User: What is the target, and where does the nanobody sit on it?

Target sequence: MDMSGEGAAVLQRLEDALAVAEAEYLVKEARDVRLIIAQIHILQKNIDEALKSYEQLTKEDPKDFRPYLCSETTSIFGMIVNHK

Starting nanobody: EVQLVESGGGLVQPGGSLRLSCAASGRTSSLKTMAWFRQAPGQEREFVAGIYVRQGVPLYADSVRGRFTNSRDNSKNTLYLQMNSLRAEDTAVYYCAASPTFIPGGRFEPDNFDYWGQGTLVTVSS

A model of the two together, with the target as the first chain:
Amino acid sequence: MDMSGEGAAVLQRLEDALAVAEAEYLVKEARDVRLIIAQIHILQKNIDEALKSYEQLTKEDPKDFRPYLCSETTSIFGMIVNHK
Amino acid sequence: EVQLVESGGGLVQPGGSLRLSCAASGRTSSLKTMAWFRQAPGQEREFVAGIYVRQGVPLYADSVRGRFTNSRDNSKNTLYLQMNSLRAEDTAVYYCAASPTFIPGGRFEPDNFDYWGQGTLVTVSS
């Protein structure tokens, strides 16, 4: 659970925005929101969720390097945190 | 541990209407995405309509847009699919599916849903 409750509220508002963007077929805007949501998941230590999102975003548009770069950085962070 | 139970399937003439229900029980407060899928004989399960639970925003497959309406009664944890202008190709077993994940559009695939109902048969025949 988010200790402050503010992280959950931000995520909820981002999901609200994403739902609207998808219903209106605003593909670029939806991708931007999905990247932000993934970053919020990282801040909340939901690393696996963020990595899944980056993988999906890369698969959907391989020319958009942002989710690929974010995924590489996040994977390294996850390895450092869990490395023995 | 969410249970989904579909109902409302049956036999209907082409051009007719039918309303399906999906009652959700268990830990339903965690659900973020619900959807209807259908499977005709010899075919793979295909997406029909989805809904984002909190936002109340419906999404539709192209083949049903304008004919089907997906809606949810939050107080009853029940998803409805109003099917109008039914055609023979709409004949299938209809499944309700749900996920605690917010599933982006274009990713409404069976593998992304955690919970499934038993299905209800819709037959459109003259």
């Amino acid at each position: 659970m988010d200790m402050s409750g503010e992280g959950a509220a931000v995520l909820q508002r981002l999901e609200d925005a994403l739902a609207v963007a998808e219903a209106e077929y605003l593909v670029k805007e939806a991708r931007d929101v999905r990247l932000i949501i993934a970053q919020i998941h990282i801040l909340q230590k939901n690393i696996d969720e963020a990595l899944k999102s980056y993988e999906q975003l890369t698969k959907e548009d391989p020319k958009d390097f942002r989710p690929y770069l974010c995924s590489e950085t996040t994977s390294i962070f996850g390895m450092i945190v869990n490395h023995k | 541990e969410v249970q989904l139970v579909e109902s409302g399937g049956g036999l209907v003439q082409p051009g007719g209407s039918l309303r399906l229900s999906c009652a959700a029980s268990g830990r339903t407060s965690s659900l973020k995405t619900m959807a209807w899928f259908r499977q005709a004989p010899g075919q793979e399960r295909e997406f029909v309509a989805g809904i984002y639970v909190r936002q109340g925003v419906p999404l539709y497959a192209d083949s049903v847009r304008g004919r089907f309406t997906n809606s949810r009664d939050n107080s009853k944890n029940t998803l409805y699919l109003q099917m109008n202008s039914l055609r023979a190709e709409d004949t299938a077993v209809y499944y309700c599916a749900a996920s605690p994940t917010f599933i982006p559009g274009g990713r409404f695939e069976p593998d992304n849903f955690d919970y499934w109902g038993q299905g209800t048969l819709v037959t459109v025949s003259s």

Model: The target is a Brassicaceae protein, or one domain of it, from the tetratricopeptide-like helical domain superfamily. The site is mostly helical: a stretch from Q12 to A23 mixing acidic and nonpolar residues, the loop residue Y25, and further positions including R34, Q56 and E60.

All structures and effects here are computed, with each outcome taken from a model's rating of the predicted interface. Nanobody numbering is sequential.

User: What do T101G and P104Y do in CDR3?

Model: They are predicted to be tolerated without a gain, so the starting design stays. Binder position 101 gives up only a marginal contact. Y104 keeps proline's contact with target R34 and adds L18, but binder Y52 loses its hydrogen bond to target E22.

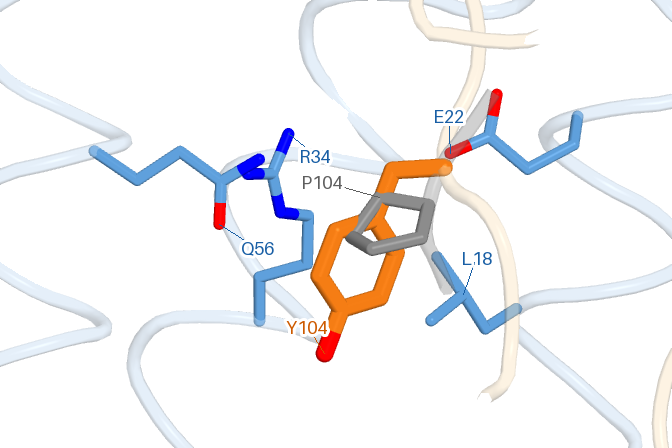
P104Y is shown near target L18, E22, R34 and Q56, with the old side chain gray, the new orange and target residues blue. In every panel, a dashed line is a polar contact in that particular model; the text counts only contacts that most of the models share.

User: What about F102H with P104I?

Model: This design scores far below the start and cannot be placed reliably. Binder F102 originally lies against target E15, L18 and A19. Polar histidine may suit that partly nonpolar patch poorly, though replacing proline could also reshape CDR3.

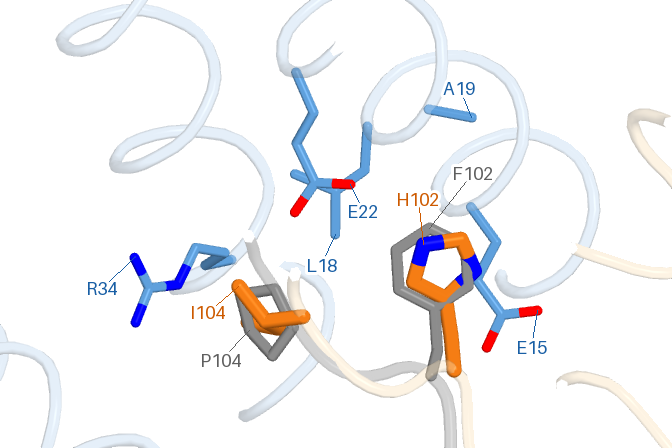
F102H and P104I are shown with target E15, L18, A19 and R34.

User: And Y52K with R107N?

Model: It is predicted to bind worse than the start. Originally, Y52 in CDR2 touches target A19 and hydrogen-bonds to E22, while R107 in CDR3 meets target Q56. The new pose is too uncertain to explain the decline.

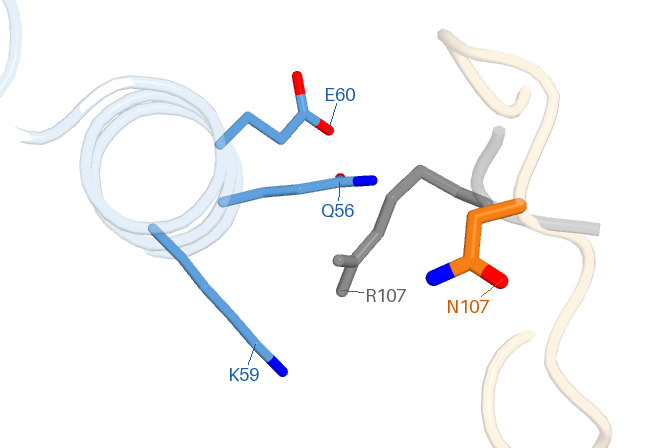
R107N appears beside target Q56, K59 and E60.

User: How do L59Y and F102I fare?

Model: The pair is predicted to be very damaging, and leaves no dependable pose. Binder L59 only grazes target E22 and A23 beforehand. Tyrosine might crowd that spot, or isoleucine might lack the broad face of binder F102.

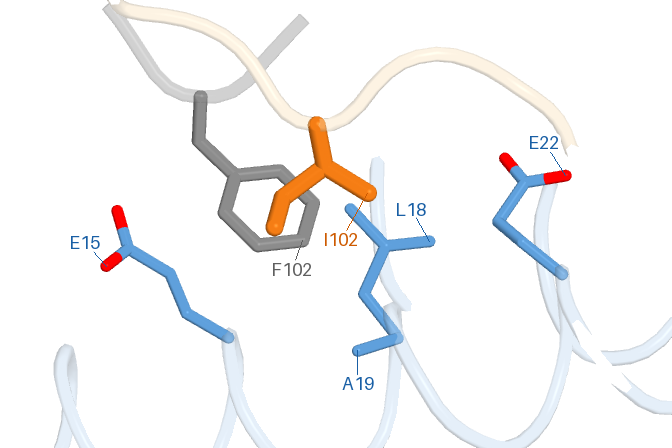
F102I appears with target E15, L18, A19 and E22.

User: What happens with P104Y and R107Y?

Model: This scores above the start and becomes the best design so far, so both carry forward. Binder Y104 spans target L18 and R34. Binder Y107 retains the contact with target Q56, and also rests against and hydrogen-bonds to E60. The added contacts plausibly outweigh losing the bond from binder Y52 to target E22.

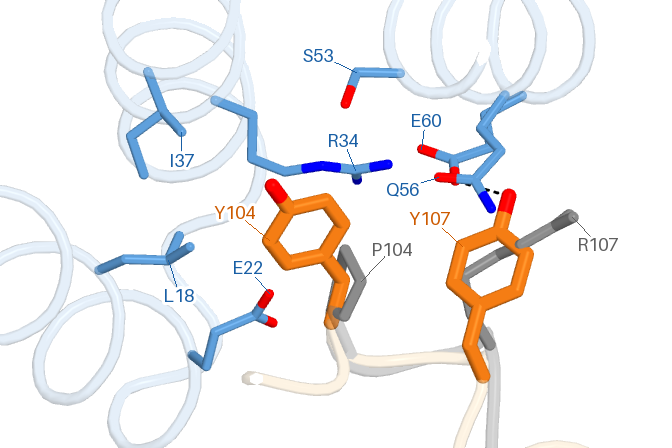
R107Y and P104Y are drawn with target L18, R34, Q56 and E60.

User: From there, what about K32I and Y107N?

Model: The result is a poorer predicted binder. In CDR1, isoleucine cannot replace lysine's salt bridge to target E15. Binder N107 still hydrogen-bonds to target E60 but lacks the ring's packing. Either loss could matter.

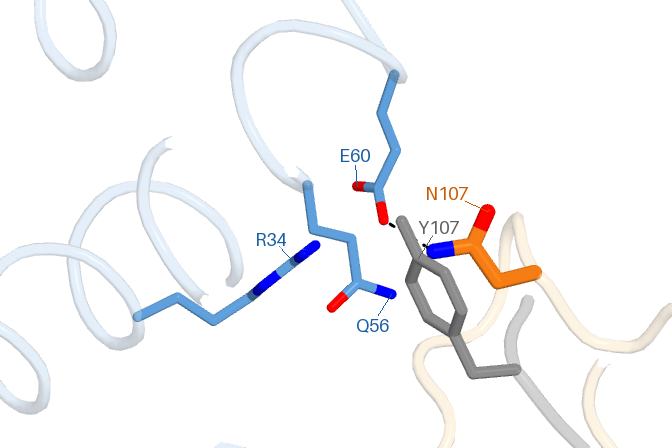
Y107N is shown near target R34, Q56 and E60.

User: What do Y52K and L59K do?

Model: They score far below the best design so far, where binder Y52 touches target A19 and binder L59 touches target E22. Lysines might seem suited to an acidic helix, but no trustworthy pose emerges to show what they do.

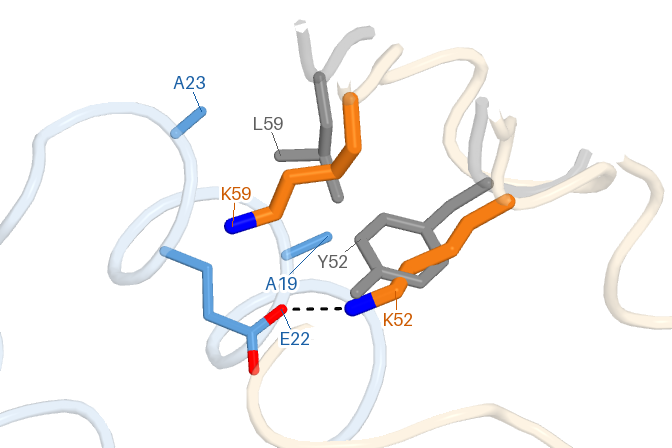
Y52K and L59K appear beside target A19, E22 and A23.

User: And V57R with F102H?

Model: This is predicted to bind far worse, with an unresolved pose. Binder V57 and F102 both cover target A19, whose methyl group may favor less polar neighbors. Both designs containing F102H fall sharply, though neither isolates it.

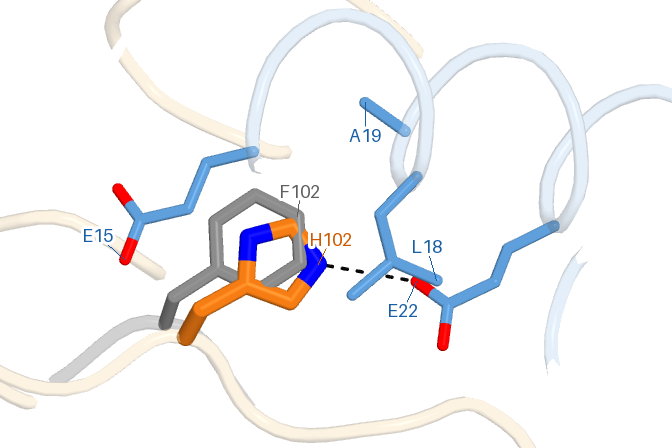
F102H is drawn with target E15, L18, A19 and E22.

User: How about R54Q with Y107N?

Model: It scores below the best design so far. In CDR2, neutral Q54 loses arginine's salt bridge to target D16 and hydrogen bond to Q12, while binder N107 hardly reaches target Q56 and E60. Contacts gained elsewhere apparently do not compensate.

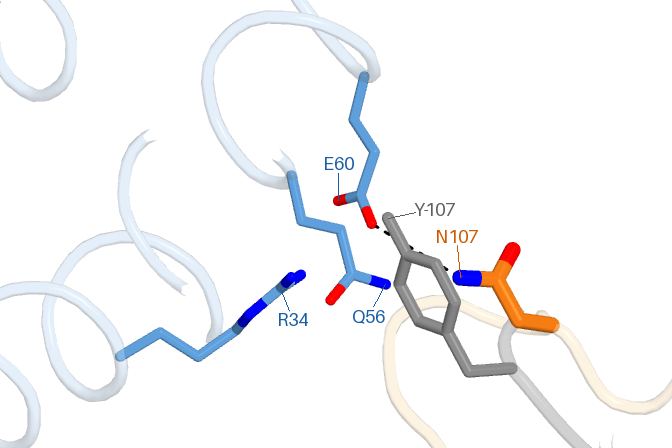
Y107N appears with target R34, Q56 and E60.

User: What about R54K and F102W?

Model: Together they are predicted to be damaging. Binder K54 keeps the charge and the contacts with target Q12 but loses the D16 salt bridge, perhaps through shorter reach. Binder W102 touches the same residues as phenylalanine, so any cost of its bulk is unclear.

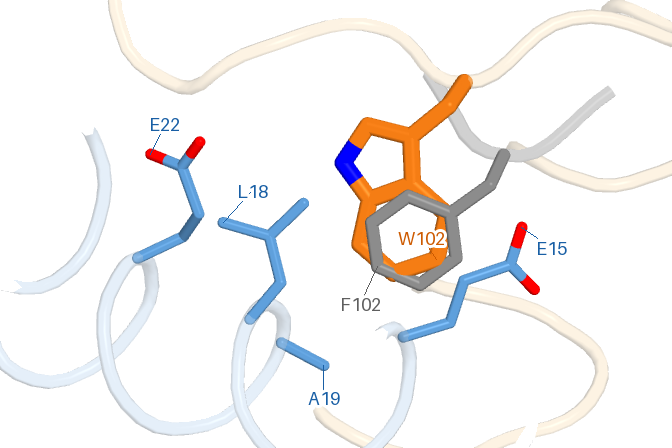
F102W is shown against target E15, L18, A19 and E22.

User: What comes of T33S and G105R?

Model: They are predicted to be advantageous, and both join the best design so far. In CDR3, R105 keeps glycine's backbone hydrogen bond to target E22. It also lies along target E22 and Y25, hydrogen-bonding to Y25 and the E22 backbone. That may explain the gain, although binder position 33, without lasting contact either way, could contribute indirectly.

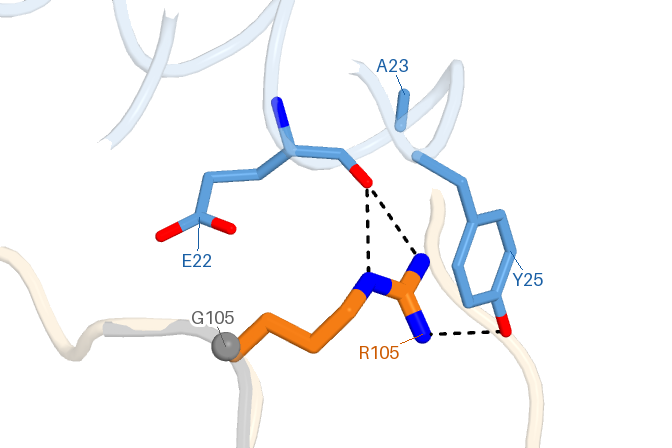
G105R is drawn beside target E22, A23 and Y25.

User: And Q55N with Y107N?

Model: This is a far poorer predicted binder. One methylene shorter, binder N55 loses the hydrogen bond to target D16 and most contact with D16 and A19. Binder N107 hydrogen-bonds to target Q56 but gives up tyrosine's packing and bond to E60. Binder L59 also loses its packing.

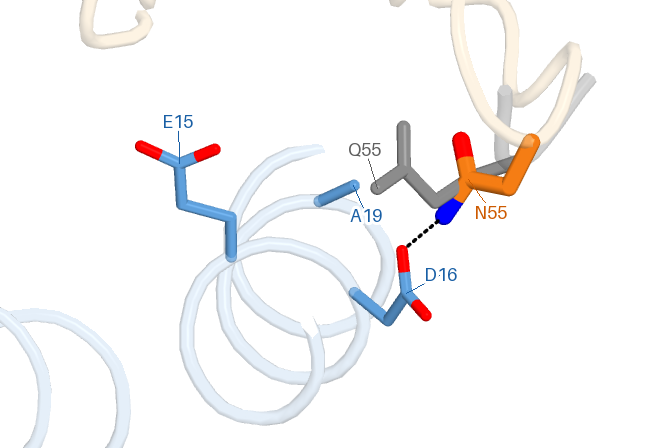
Q55N appears near target E15, D16 and A19.

User: How do V57K and T101K fare?

Model: The design is predicted to bind better, and both carry forward. Binder K57 extends valine's contact from target A19 to V20, while binder Y52 gains packing on target E22 and binder Y60 a backbone hydrogen bond to target Y25. Binder position 101 has no persistent contact before or after. Extra positive charge may complement the acidic site, though neither lysine forms a salt bridge.

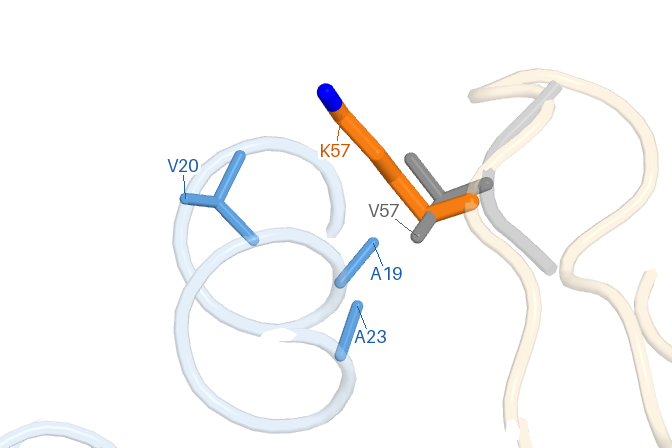
V57K is shown with target A19, V20 and A23.

User: What about K32R with K57V?

Model: It scores far below the best design so far. Binder R32 keeps the salt bridge to target E15 but loses the packing there, and binder V57 trades target V20 for A23. These modest shifts do not readily explain so large a drop.

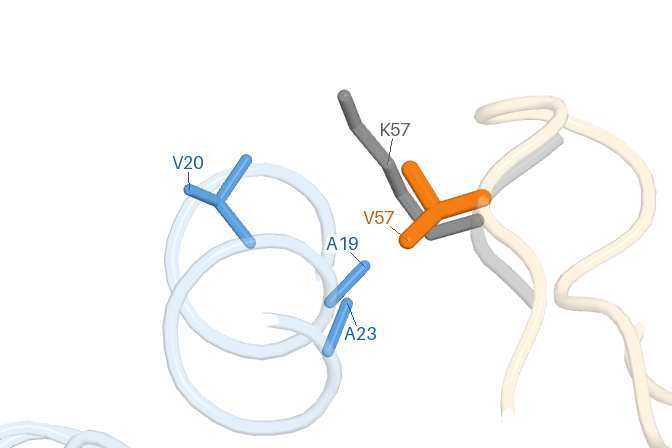
K57V is shown with target A19, V20 and A23.

User: And P58A with Y104K?

Model: Predicted binding is far worse, and the pose is uncertain. Binder P58 only brushes target A23 but may shape CDR2. Lysine at binder position 104 removes the ring against target L18 and R34, and could be repelled by that arginine.

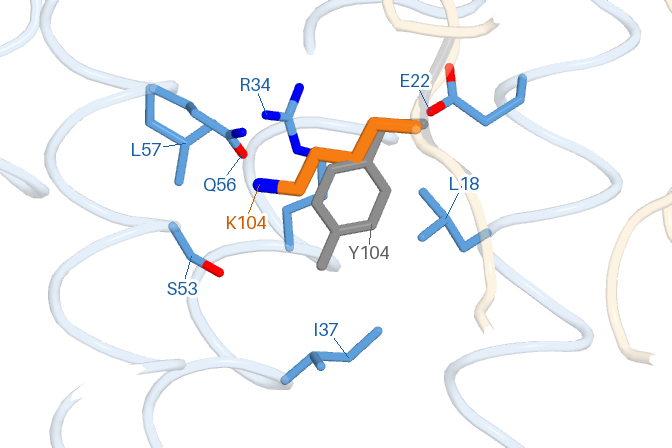
Y104K, laid onto the earlier design's pose, appears with target L18, E22, R34 and I37.

User: What do R54H and R105L do?

Model: They make a much poorer predicted binder. Binder H54 loses the salt bridge to target D16 and scarcely meets Q12. Binder L105 keeps its backbone bond and packing, but its nonpolar side chain cannot make arginine's hydrogen bonds to target E22 and Y25.

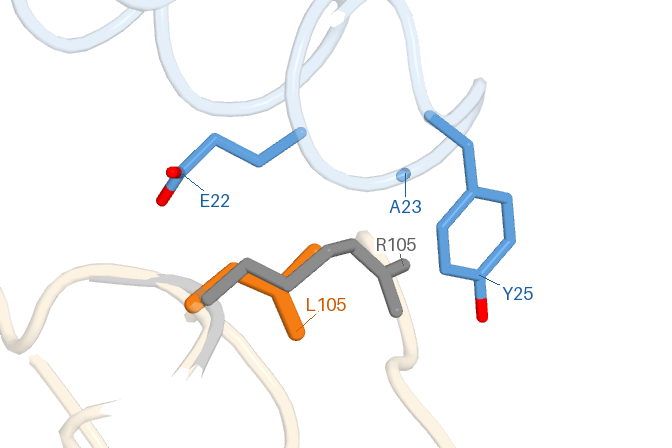
R105L is drawn beside target E22, A23 and Y25.

User: Which design is best overall?

Model: The one carrying T33S, V57K, T101K, P104Y, G105R and R107Y. It scores far above the start, with a moderately confident predicted interface.

Final sequence: EVQLVESGGGLVQPGGSLRLSCAASGRTSSLKSMAWFRQAPGQEREFVAGIYVRQGKPLYADSVRGRFTNSRDNSKNTLYLQMNSLRAEDTAVYYCAASPKFIYRGYFEPDNFDYWGQGTLVTVSS

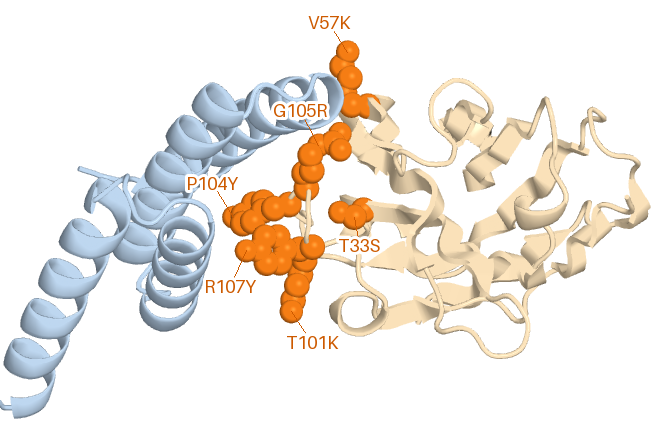
The final complex shows the target in pale blue, the binder in pale orange and side chains that differ from the start as orange spheres.

User: What does this target want from a binder?

Model: The predictions favor long, charged or polar side chains along its acidic helix: binder K32 for target E15, binder R54 and Q55 for target D16, and binder R105 for target E22 and the nearby Y25. They also favor aromatic rings: binder Y52 and F102 around target A19, binder Y104 against target L18 and R34, and binder Y107 against target Q56 and E60. Binder K57 and L59 extend the packing to target V20 and A23.

They disfavor designs that shorten binder residues 54 or 55, remove hydrogen-bonding groups at 105, replace F102, or swap the tyrosines at 52, 104 and 107 for lysine or asparagine. Because the substitutions come in pairs, each single-position preference remains an inference.